A phenylalanine at the end of a helix is the most distinctive residue of this site on sulfurtransferase complex subunit TusC, from Gammaproteobacteria. The target was paired with an 82-residue minibinder.

Target sequence: MKSVLYLIRRPPNTLADETTDLMLVSGVFEQPTSVLFLDDGVYQLVGLENRQSSIKALPTYGISELHVAVESLDKRGLAPDAIDVDVHLTSPEGVRKLIATHDIVLND

Starting binder sequence: MSFFSSRRRRAELYRQFDDFLDSGGDIADLAAFIESAQDYLEDLIEFLASGNRPISPSGSVVIRVLAEFVKAARELIDAMSQ

The two are predicted to dock like this:
């Protein structure tokens, strides 16, 4: 099976829910999967209790490799403790390594 | 384009699982179904990635249904292995 990296660059939007469902299904199917939130995508990680988002379910579905780009948080003034789900705080070098080491990169 | 115009492929997966529920099969048949479903998902992800396309709501429904079938197939395999 090929490894998949989901690169989430967009803020909360109607199609983001469908992409999150695809991530959950990737976990059910045991596809090797990582998720990285960067740019405006970091906004999908805050205020989850106020939105009907399934991002919190990702670890339950076997998606434990959750990442957020620290540079993207810093540029937006978001503190890591505002994030409602367990994620790895990932450096710019870590971001480049994630992109380089996955077979499939899906941008959203 | 030819991947998603392969609506026959997803319909075949639905029919394959429904046939197992109605008439039965062995563990190898269920394992083959799971592998075929996994191949379908991987091909879909590659298609979406190569075209820079978001999954549509209708595409999302298809994969959610297949996920339920995969979970059910695993439960059946576990039961048959006891």
């Amino acid at each position: 099976m090929k490894s998949v990296l989901y690169l989430i660059r967009r803020p909360p939007n109607t199609l983001a829910d469908e992409t999150t469902d695809l991530m959950l299904v990737s976990g059910v199917f045991e596809q090797p999967t990582s998720v990285l939130f960067l740019d405006d995508g970091v906004y999908q990680l805050v205020g989850l209790e106020n939105r009907q988002s399934s991002i919190k379910a990702l670890p339950t579905y076997g998606i434990s490799e959750l990442h957020v780009a620290v540079e993207s948080l810093d540029k937006r003034g978001l503190a890591p403790d505002a994030i409602d789900v367990d994620v790895h705080l990932t450096s710019p070098e870590g971001v480049r390594k994630l992109i380089a080491t996955h077979d499939i990169v899906l941008n959203d | 384009m030819s991947f998603f115009s392969s609506r026959r492929r997803r319909a075949e997966l639905y029919r394959q699982f429904d046939d197992f529920l109605d008439s039965g099969g062995d563990i190898a048949d269920l394992a083959a179904f799971i592998e075929s479903a996994q191949d379908y998902l991987e091909d879909l992800i590659e298609f979406l990635a190569s075209g820079n396309r978001p999954i549509s709501p209708s595409g999302s429904v298809v994969i959610r249904v297949l996920a339920e079938f995969v979970k059910a197939a695993r439960e059946l395999i576990d039961a048959m292995s006891q």

All the structures and binding changes described here came from a computational model, and none was observed in an experiment.

That phenylalanine, the target's Phe29, lay against the binder's Ala37, Gln38 and Leu41 from helix 2 and Val70 from helix 3. Beside it, the target offered a nonpolar surface formed by Leu22, Val25 and Val28, continuing onto strand residues Val4, Ile104 and Leu106. Charges bordered this surface: the target's Lys2 paired with the binder's Glu46, Glu30 with Arg74, and Glu18 and Asp21 with Arg64.

Each step made several substitutions, always in the binder, and was compared with the current lead, initially the starting design.

## Step 1: Positions 54, 60 and 64

Leucine in place of Pro54, tyrosine in place of Ser60 and methionine in place of Arg64 were predicted to be very harmful. Met64 touched the target's Val25 but, being uncharged, could not keep the salt bridges to Glu18 and Asp21. Tyr60 lost serine's hydrogen bond to Glu18, and the binder's loop lost its hold at positions 54 and 55. Leaving the target's acids without partners probably contributed.

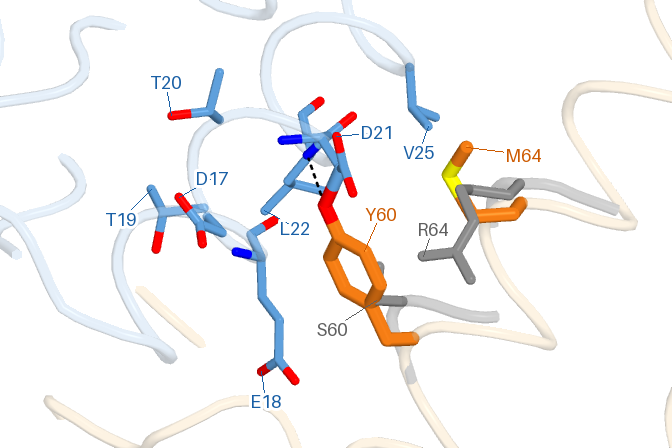
Tyrosine in place of Ser60 and methionine in place of Arg64, with old side chains gray, new ones orange and target residues, including Glu18, Asp21 and Val25, blue. Here and below, any dashes link polar atoms that lie close in one sampled model; the text follows the consensus of the predictions, so the two can differ.

## Step 2: Positions 23, 29, 54 and 64

Alanine in place of Ser23, glutamate in place of Asp29, arginine in place of Pro54 and lysine in place of Arg64 were predicted to be helpful. Binder positions 23 and 29 made no lasting contact. Proline had touched only the target's Leu15, whereas the long, charged Arg54 added a hydrogen bond to Asn13 and a salt bridge to Asp108, despite nearing the positive Arg10. Lys64 kept the bridge to Asp21 but not Glu18.

Arginine's reach is a plausible explanation, though it was not tested alone. This design became the current lead, carrying all four substitutions forward.

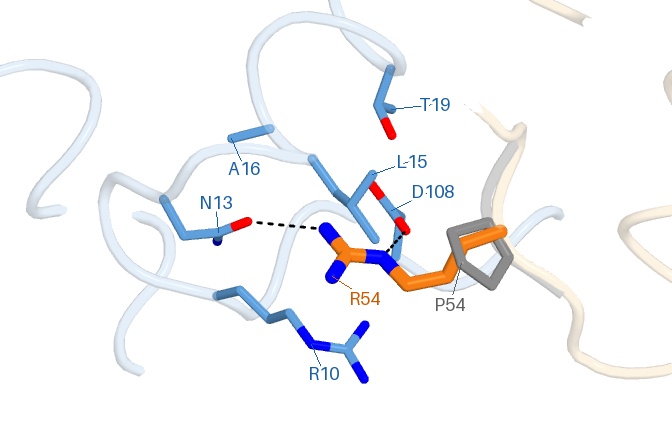
Arginine in place of Pro54, beside the target's Arg10, Asn13, Leu15 and Asp108.

## Step 3: Positions 37, 54, 67 and 74

Proline in place of Ala37, alanine in place of Arg54, glutamine in place of Ala67 and leucine in place of Arg74 made a set predicted to be severely harmful. The model could not place this binder reliably, so only the old contacts offer clues. The arginines had formed salt bridges with the target's Asp108 and Glu30, which neither replacement could supply. Proline also tends to disrupt helices.

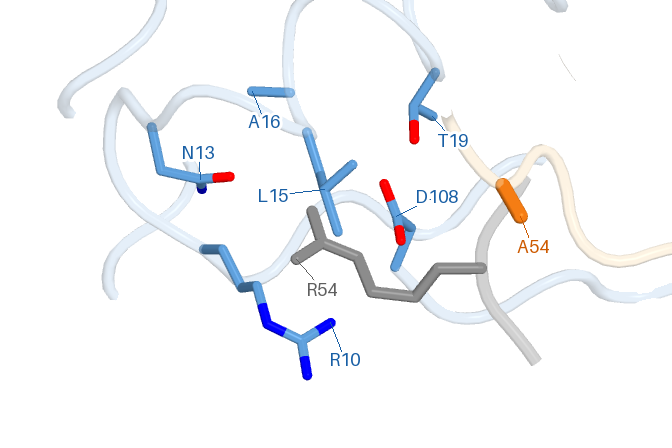
Alanine in place of Arg54, overlaid on the current lead's pose near the target's Arg10, Leu15 and Asp108.

## Step 4: Positions 37, 46, 48 and 64

Great harm was predicted from leucine in place of Ala37, lysine in place of Glu46, tyrosine in place of Leu48 and valine in place of Lys64. No trustworthy arrangement of the complex emerged. Lys46 would presumably repel the target's Lys2, which glutamate had attracted, and Val64 had no charge to offer the target's Asp21.

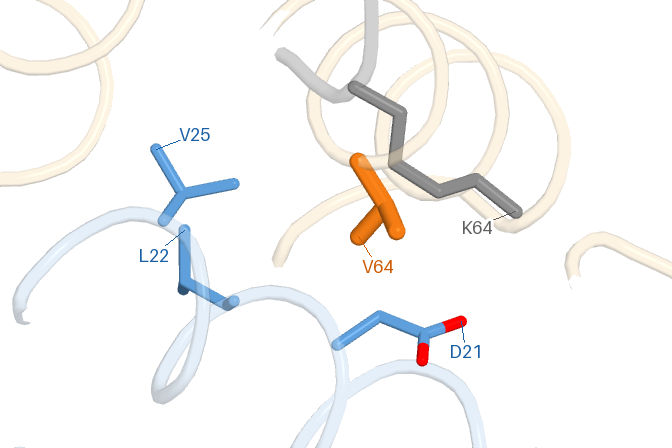
Valine in place of Lys64, near the target's Asp21, Leu22 and Val25.

## Step 5: Positions 16, 60 and 79

Glutamate in place of Gln16, leucine in place of Ser60 and arginine in place of Ala79 were together predicted to be helpful. Only position 60 steadily touched the target. Leucine gave up serine's hydrogen bond to the target's Asp21 and rested against both Glu18 and Asp21. Meanwhile, the binder's Arg54 let go of the target's Asn13, gaining a salt bridge to Glu18 and hydrogen bonds to Thr19 and the Leu15 backbone.

The benefit may have come from leucine's larger surface, the rearranged arginine or indirect effects of the other substitutions. All three were kept in the new current lead.

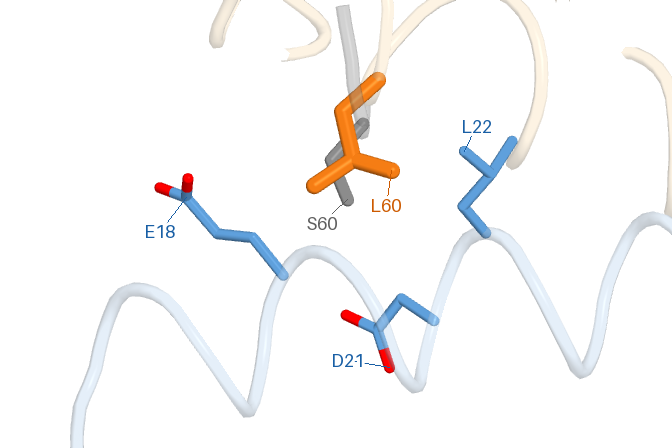
Leucine in place of Ser60, beside the target's Glu18, Asp21 and Leu22.

## Step 6: Positions 41, 46 and 55

Phenylalanine in place of Leu41, serine in place of Glu46 and phenylalanine in place of Ile55 were predicted to be harmful. Both new rings reached the target's Leu22, but the short, neutral Ser46 lost the salt bridge to Lys2. The binder's Leu48 also left the target's Leu106, and Ile63 left Val25. These losses apparently outweighed the added nonpolar contact.

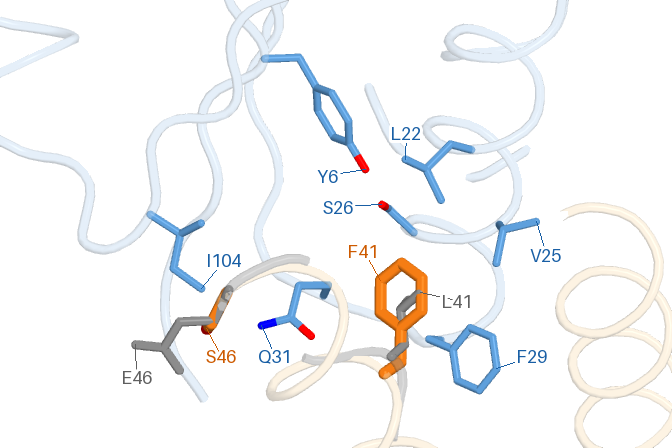
Phenylalanine in place of Leu41 and serine in place of Glu46, with the target's Leu22, Phe29 and Ile104.

## Step 7: Positions 37, 41, 45 and 66

The combination of leucine in place of Ala37, alanine in place of Leu41, histidine in place of Ile45 and histidine in place of Leu66 was predicted to be very harmful. Ala41 lost the target's Val25 and Ser26, and Leu37 merely grazed Phe29. His45 touched more than isoleucine had and hydrogen-bonded to the target's Tyr6 and Gln31, but the binder's Glu42 lost Gln31. Burying a polar ring while shrinking a central leucine was probably a poor trade.

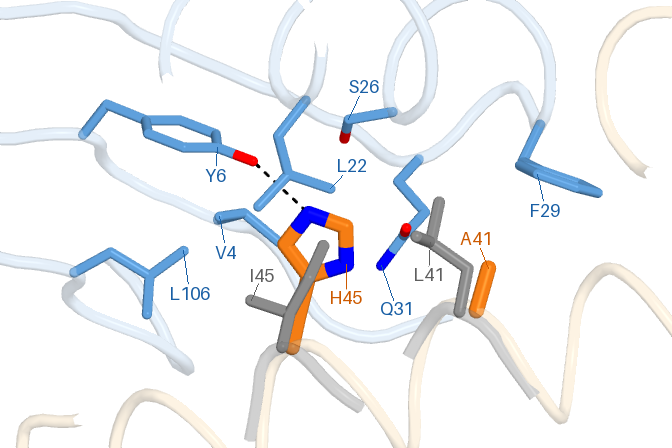
Histidine in place of Ile45 and alanine in place of Leu41, among the target's Tyr6, Phe29 and Gln31.

## Step 8: Positions 46, 63 and 70

With isoleucine in place of Glu46, threonine in place of Ile63 and tyrosine in place of Val70, the change was predicted to be strongly harmful. Tyr70 added hydrogen bonds to the target's Glu30 and the Phe29 backbone. However, Ile46 lost the target's Lys2, the smaller Thr63 lost Leu22, and the binder's Gln38 no longer lay against Phe29. New bonds at one edge seemingly could not offset the wider disruption.

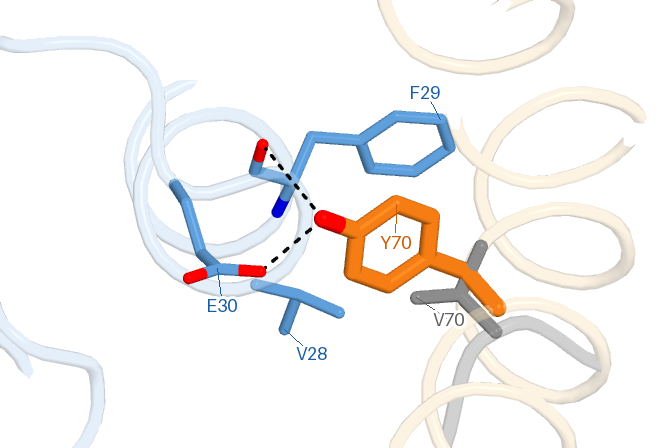
Tyrosine in place of Val70, beside the target's Val28, Phe29 and Glu30.

## Step 9: Positions 41, 55, 66 and 76

Phenylalanine in place of Leu41, proline in place of Ile55, alanine in place of Leu66 and alanine in place of Leu76 were predicted to be harmful. The last three positions had had little or no target contact, although shrinking them might have loosened the binder's fold. Phe41 again reached the target's Leu22, while the binder's Leu48 and Ile63 lost the same partners as in step 6, suggesting that the ring shifted its neighbours.

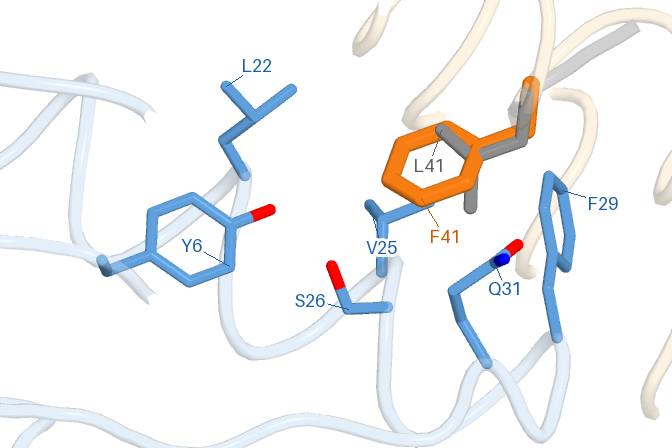
Phenylalanine in place of Leu41, among the target's Leu22, Val25, Ser26 and Phe29.

## Step 10: Positions 42, 54, 66 and 67

The model predicted a very harmful effect from alanine in place of Glu42, methionine in place of Arg54, phenylalanine in place of Leu66 and serine in place of Ala67. It left the binder's position uncertain. Ala42 could not reproduce glutamate's hydrogen bonds to the target's Gln31 and Lys2 backbone. Methionine approached arginine in length but lacked the charge that had engaged the target's Glu18 and Asp108.

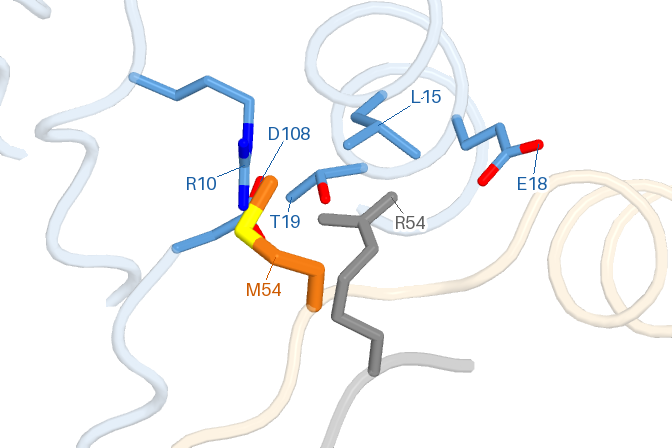
Methionine in place of Arg54, superimposed on the current lead's pose near the target's Glu18, Thr19 and Asp108.

## Step 11: Positions 37, 45, 55 and 64

Serine in place of Ala37, histidine in place of Ile45, tryptophan in place of Ile55 and glutamate in place of Lys64 were predicted to be highly harmful. Ser37 stayed against the target's Phe29, and Trp55 found no steady partner. His45 again bonded to the target's Tyr6 and Gln31 while the binder's Glu42 lost Gln31, hinting at competition. Glu64 turned the attraction to the target's Asp21 into a likely repulsion.

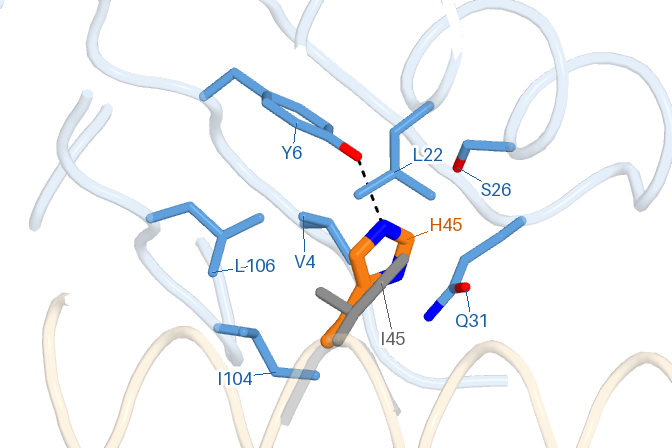
Histidine in place of Ile45, near the target's Val4, Tyr6, Gln31 and Leu106.

## Step 12: Positions 35, 41, 71 and 74

Arginine in place of Glu35, phenylalanine in place of Leu41, isoleucine in place of Lys71 and asparagine in place of Arg74 formed a group predicted to be harmful. Arg35 stayed clear of the target, Phe41 added contact with its Leu22, and Ile71 still touched its Val28. The clearest loss came with the short, neutral Asn74, which kept neither arginine's salt bridge to the target's Glu30 nor its hydrogen bond to the Val28 backbone.

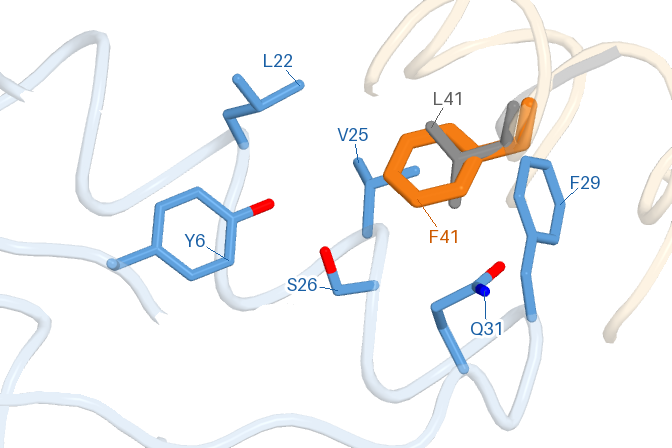
Phenylalanine in place of Leu41, shown with the target's Tyr6, Leu22, Val25 and Phe29.

## Step 13: Positions 41, 46 and 48

Serine in place of Leu41, serine in place of Glu46 and methionine in place of Leu48 were predicted to be harmful. The flexible Met48 kept the target's Leu106 and reached Leu22. That apparently did not make up for Ser41 losing the target's Val25 and Ser26, and Ser46 losing Lys2.

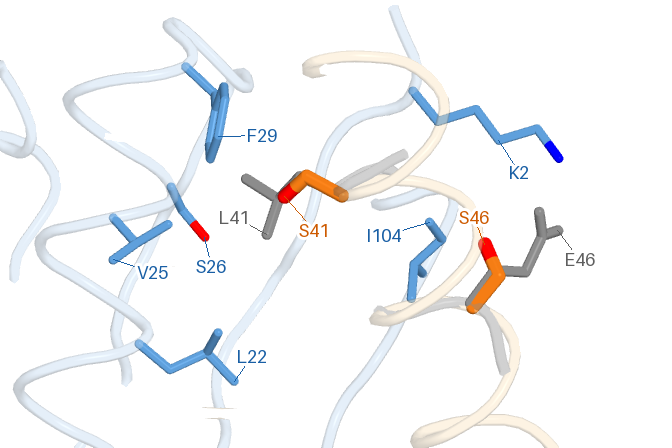
Serine in place of Leu41 and serine in place of Glu46, near the target's Lys2, Val25, Phe29 and Ile104.

## Step 14: Positions 42, 55 and 66

For aspartate in place of Glu42, alanine in place of Ile55 and histidine in place of Leu66, the effect was predicted to be severely harmful. The model settled on no dependable binding mode. Aspartate kept the charge but may have been too short to reach the target's Gln31 and Lys2 backbone. The other positions had only brushed the target, so the contacts leave the size of this loss unclear.

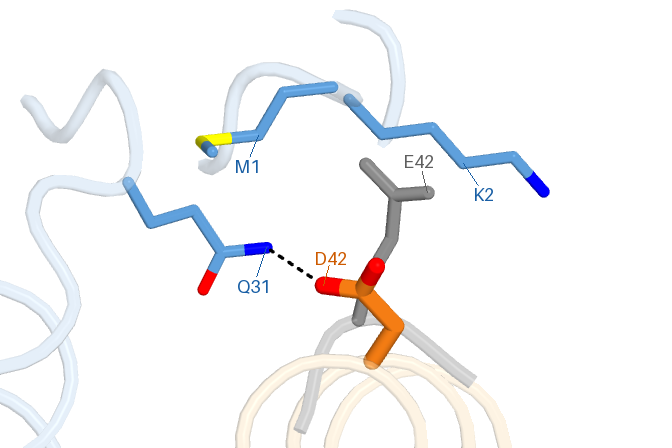
Aspartate in place of Glu42, near the target's Met1, Lys2 and Gln31.

## Step 15: Positions 46, 60 and 67

Arginine in place of Glu46, tyrosine in place of Leu60 and serine in place of Ala67 were predicted to be very harmful. With the binder's placement in doubt, the old contacts suggest several strains. Arg46 would face the target's positive Lys2, Tyr60 might crowd Glu18 and Asp21, and Ser67 would bring a hydroxyl to the nonpolar Val25 and Val28.

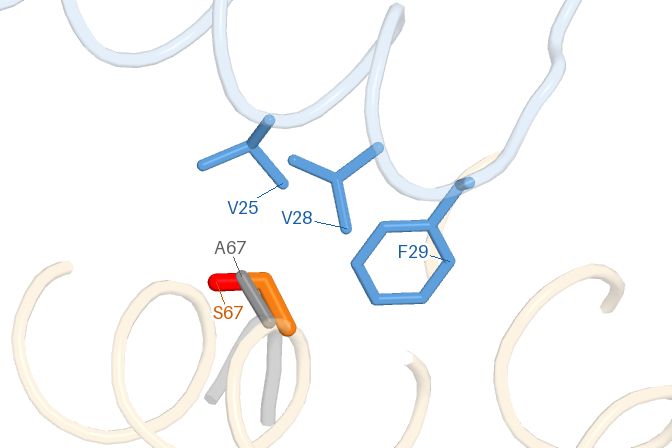
Serine in place of Ala67, near the target's Val25, Val28 and Phe29.

## Step 16: Positions 41, 42 and 46

A strongly harmful result was predicted for lysine in place of Leu41, glutamine in place of Glu42 and phenylalanine in place of Glu46. The complex could not be modelled with confidence. Both acids beside the target's Lys2 were gone, and Lys41 would probably bury a charge against the target's Val25 and Phe29.

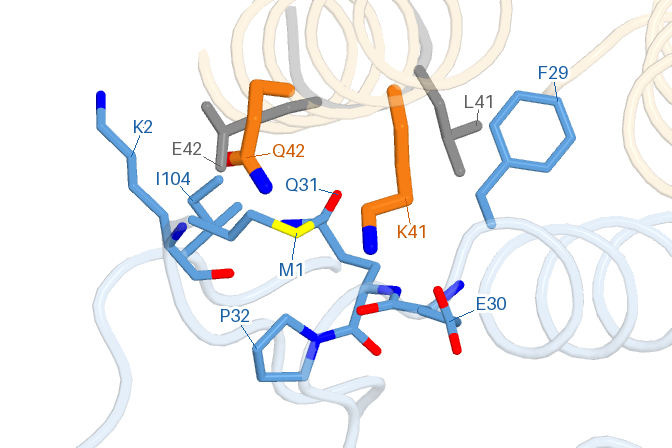
Lysine in place of Leu41 and glutamine in place of Glu42, laid onto the current lead's pose near the target's Lys2, Phe29 and Gln31.

## Step 17: Positions 38, 46 and 74

Valine in place of Gln38, tyrosine in place of Glu46 and tyrosine in place of Arg74 were predicted to be highly harmful. No reliable docking emerged. Valine could not replace glutamine's hydrogen bond to the target's Phe29 backbone, and neither tyrosine had the charge needed for the salt bridges to the target's Lys2 and Glu30.

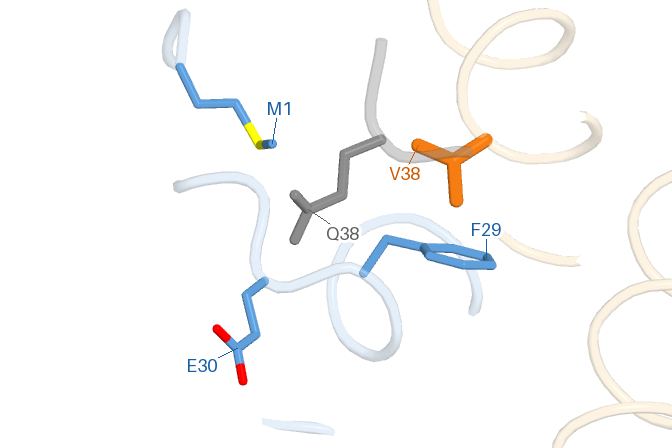
Valine in place of Gln38, beside the target's Met1, Phe29 and Glu30.

## What the target wants

The best design overall came from step 5 and had a confidently modelled interface. It was predicted to bind better than the start, and carried Glu16, Ala23, Glu29, Arg54, Leu60, Lys64 and Arg79.

Final binder sequence: MSFFSSRRRRAELYREFDDFLDAGGDIAELAAFIESAQDYLEDLIEFLASGNRRISPSGLVVIKVLAEFVKAARELIDRMSQ

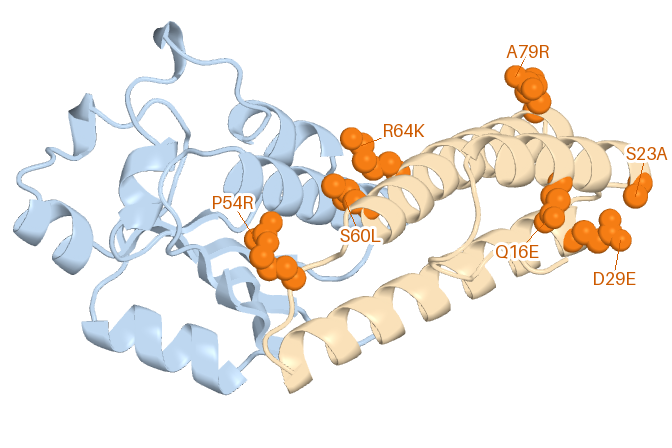
The whole final complex, with the target pale blue, the binder pale orange and side chains that differ from the start as orange spheres.

Because substitutions always came in groups, each positional preference is an inference. At the centre, the predictions favor medium-sized aliphatic side chains at binder positions 41, 45, 48, 63 and 70, and small alanines at 37 and 67, covering the target's Phe29 and its nonpolar neighbours.

Around the rim, they favor polar and charged partners of sufficient length. The binder's Gln38 bonded to the target's Phe29 backbone, Glu42 to Gln31 and the Lys2 backbone, and Glu46 paired with Lys2. Positive side chains suited the target's acids: Arg54 for Glu18 and Asp108, lysine or arginine at 64 for Asp21, and Arg74 for Glu30. Leucine fitted between the target's Glu18 and Asp21 at position 60.

The predictions argue against removing or reversing these charges, putting polar residues into the centre, and adding bulky rings just to gain contact. Several designs that touched more of the target at one position lost established interactions elsewhere and were predicted to bind worse.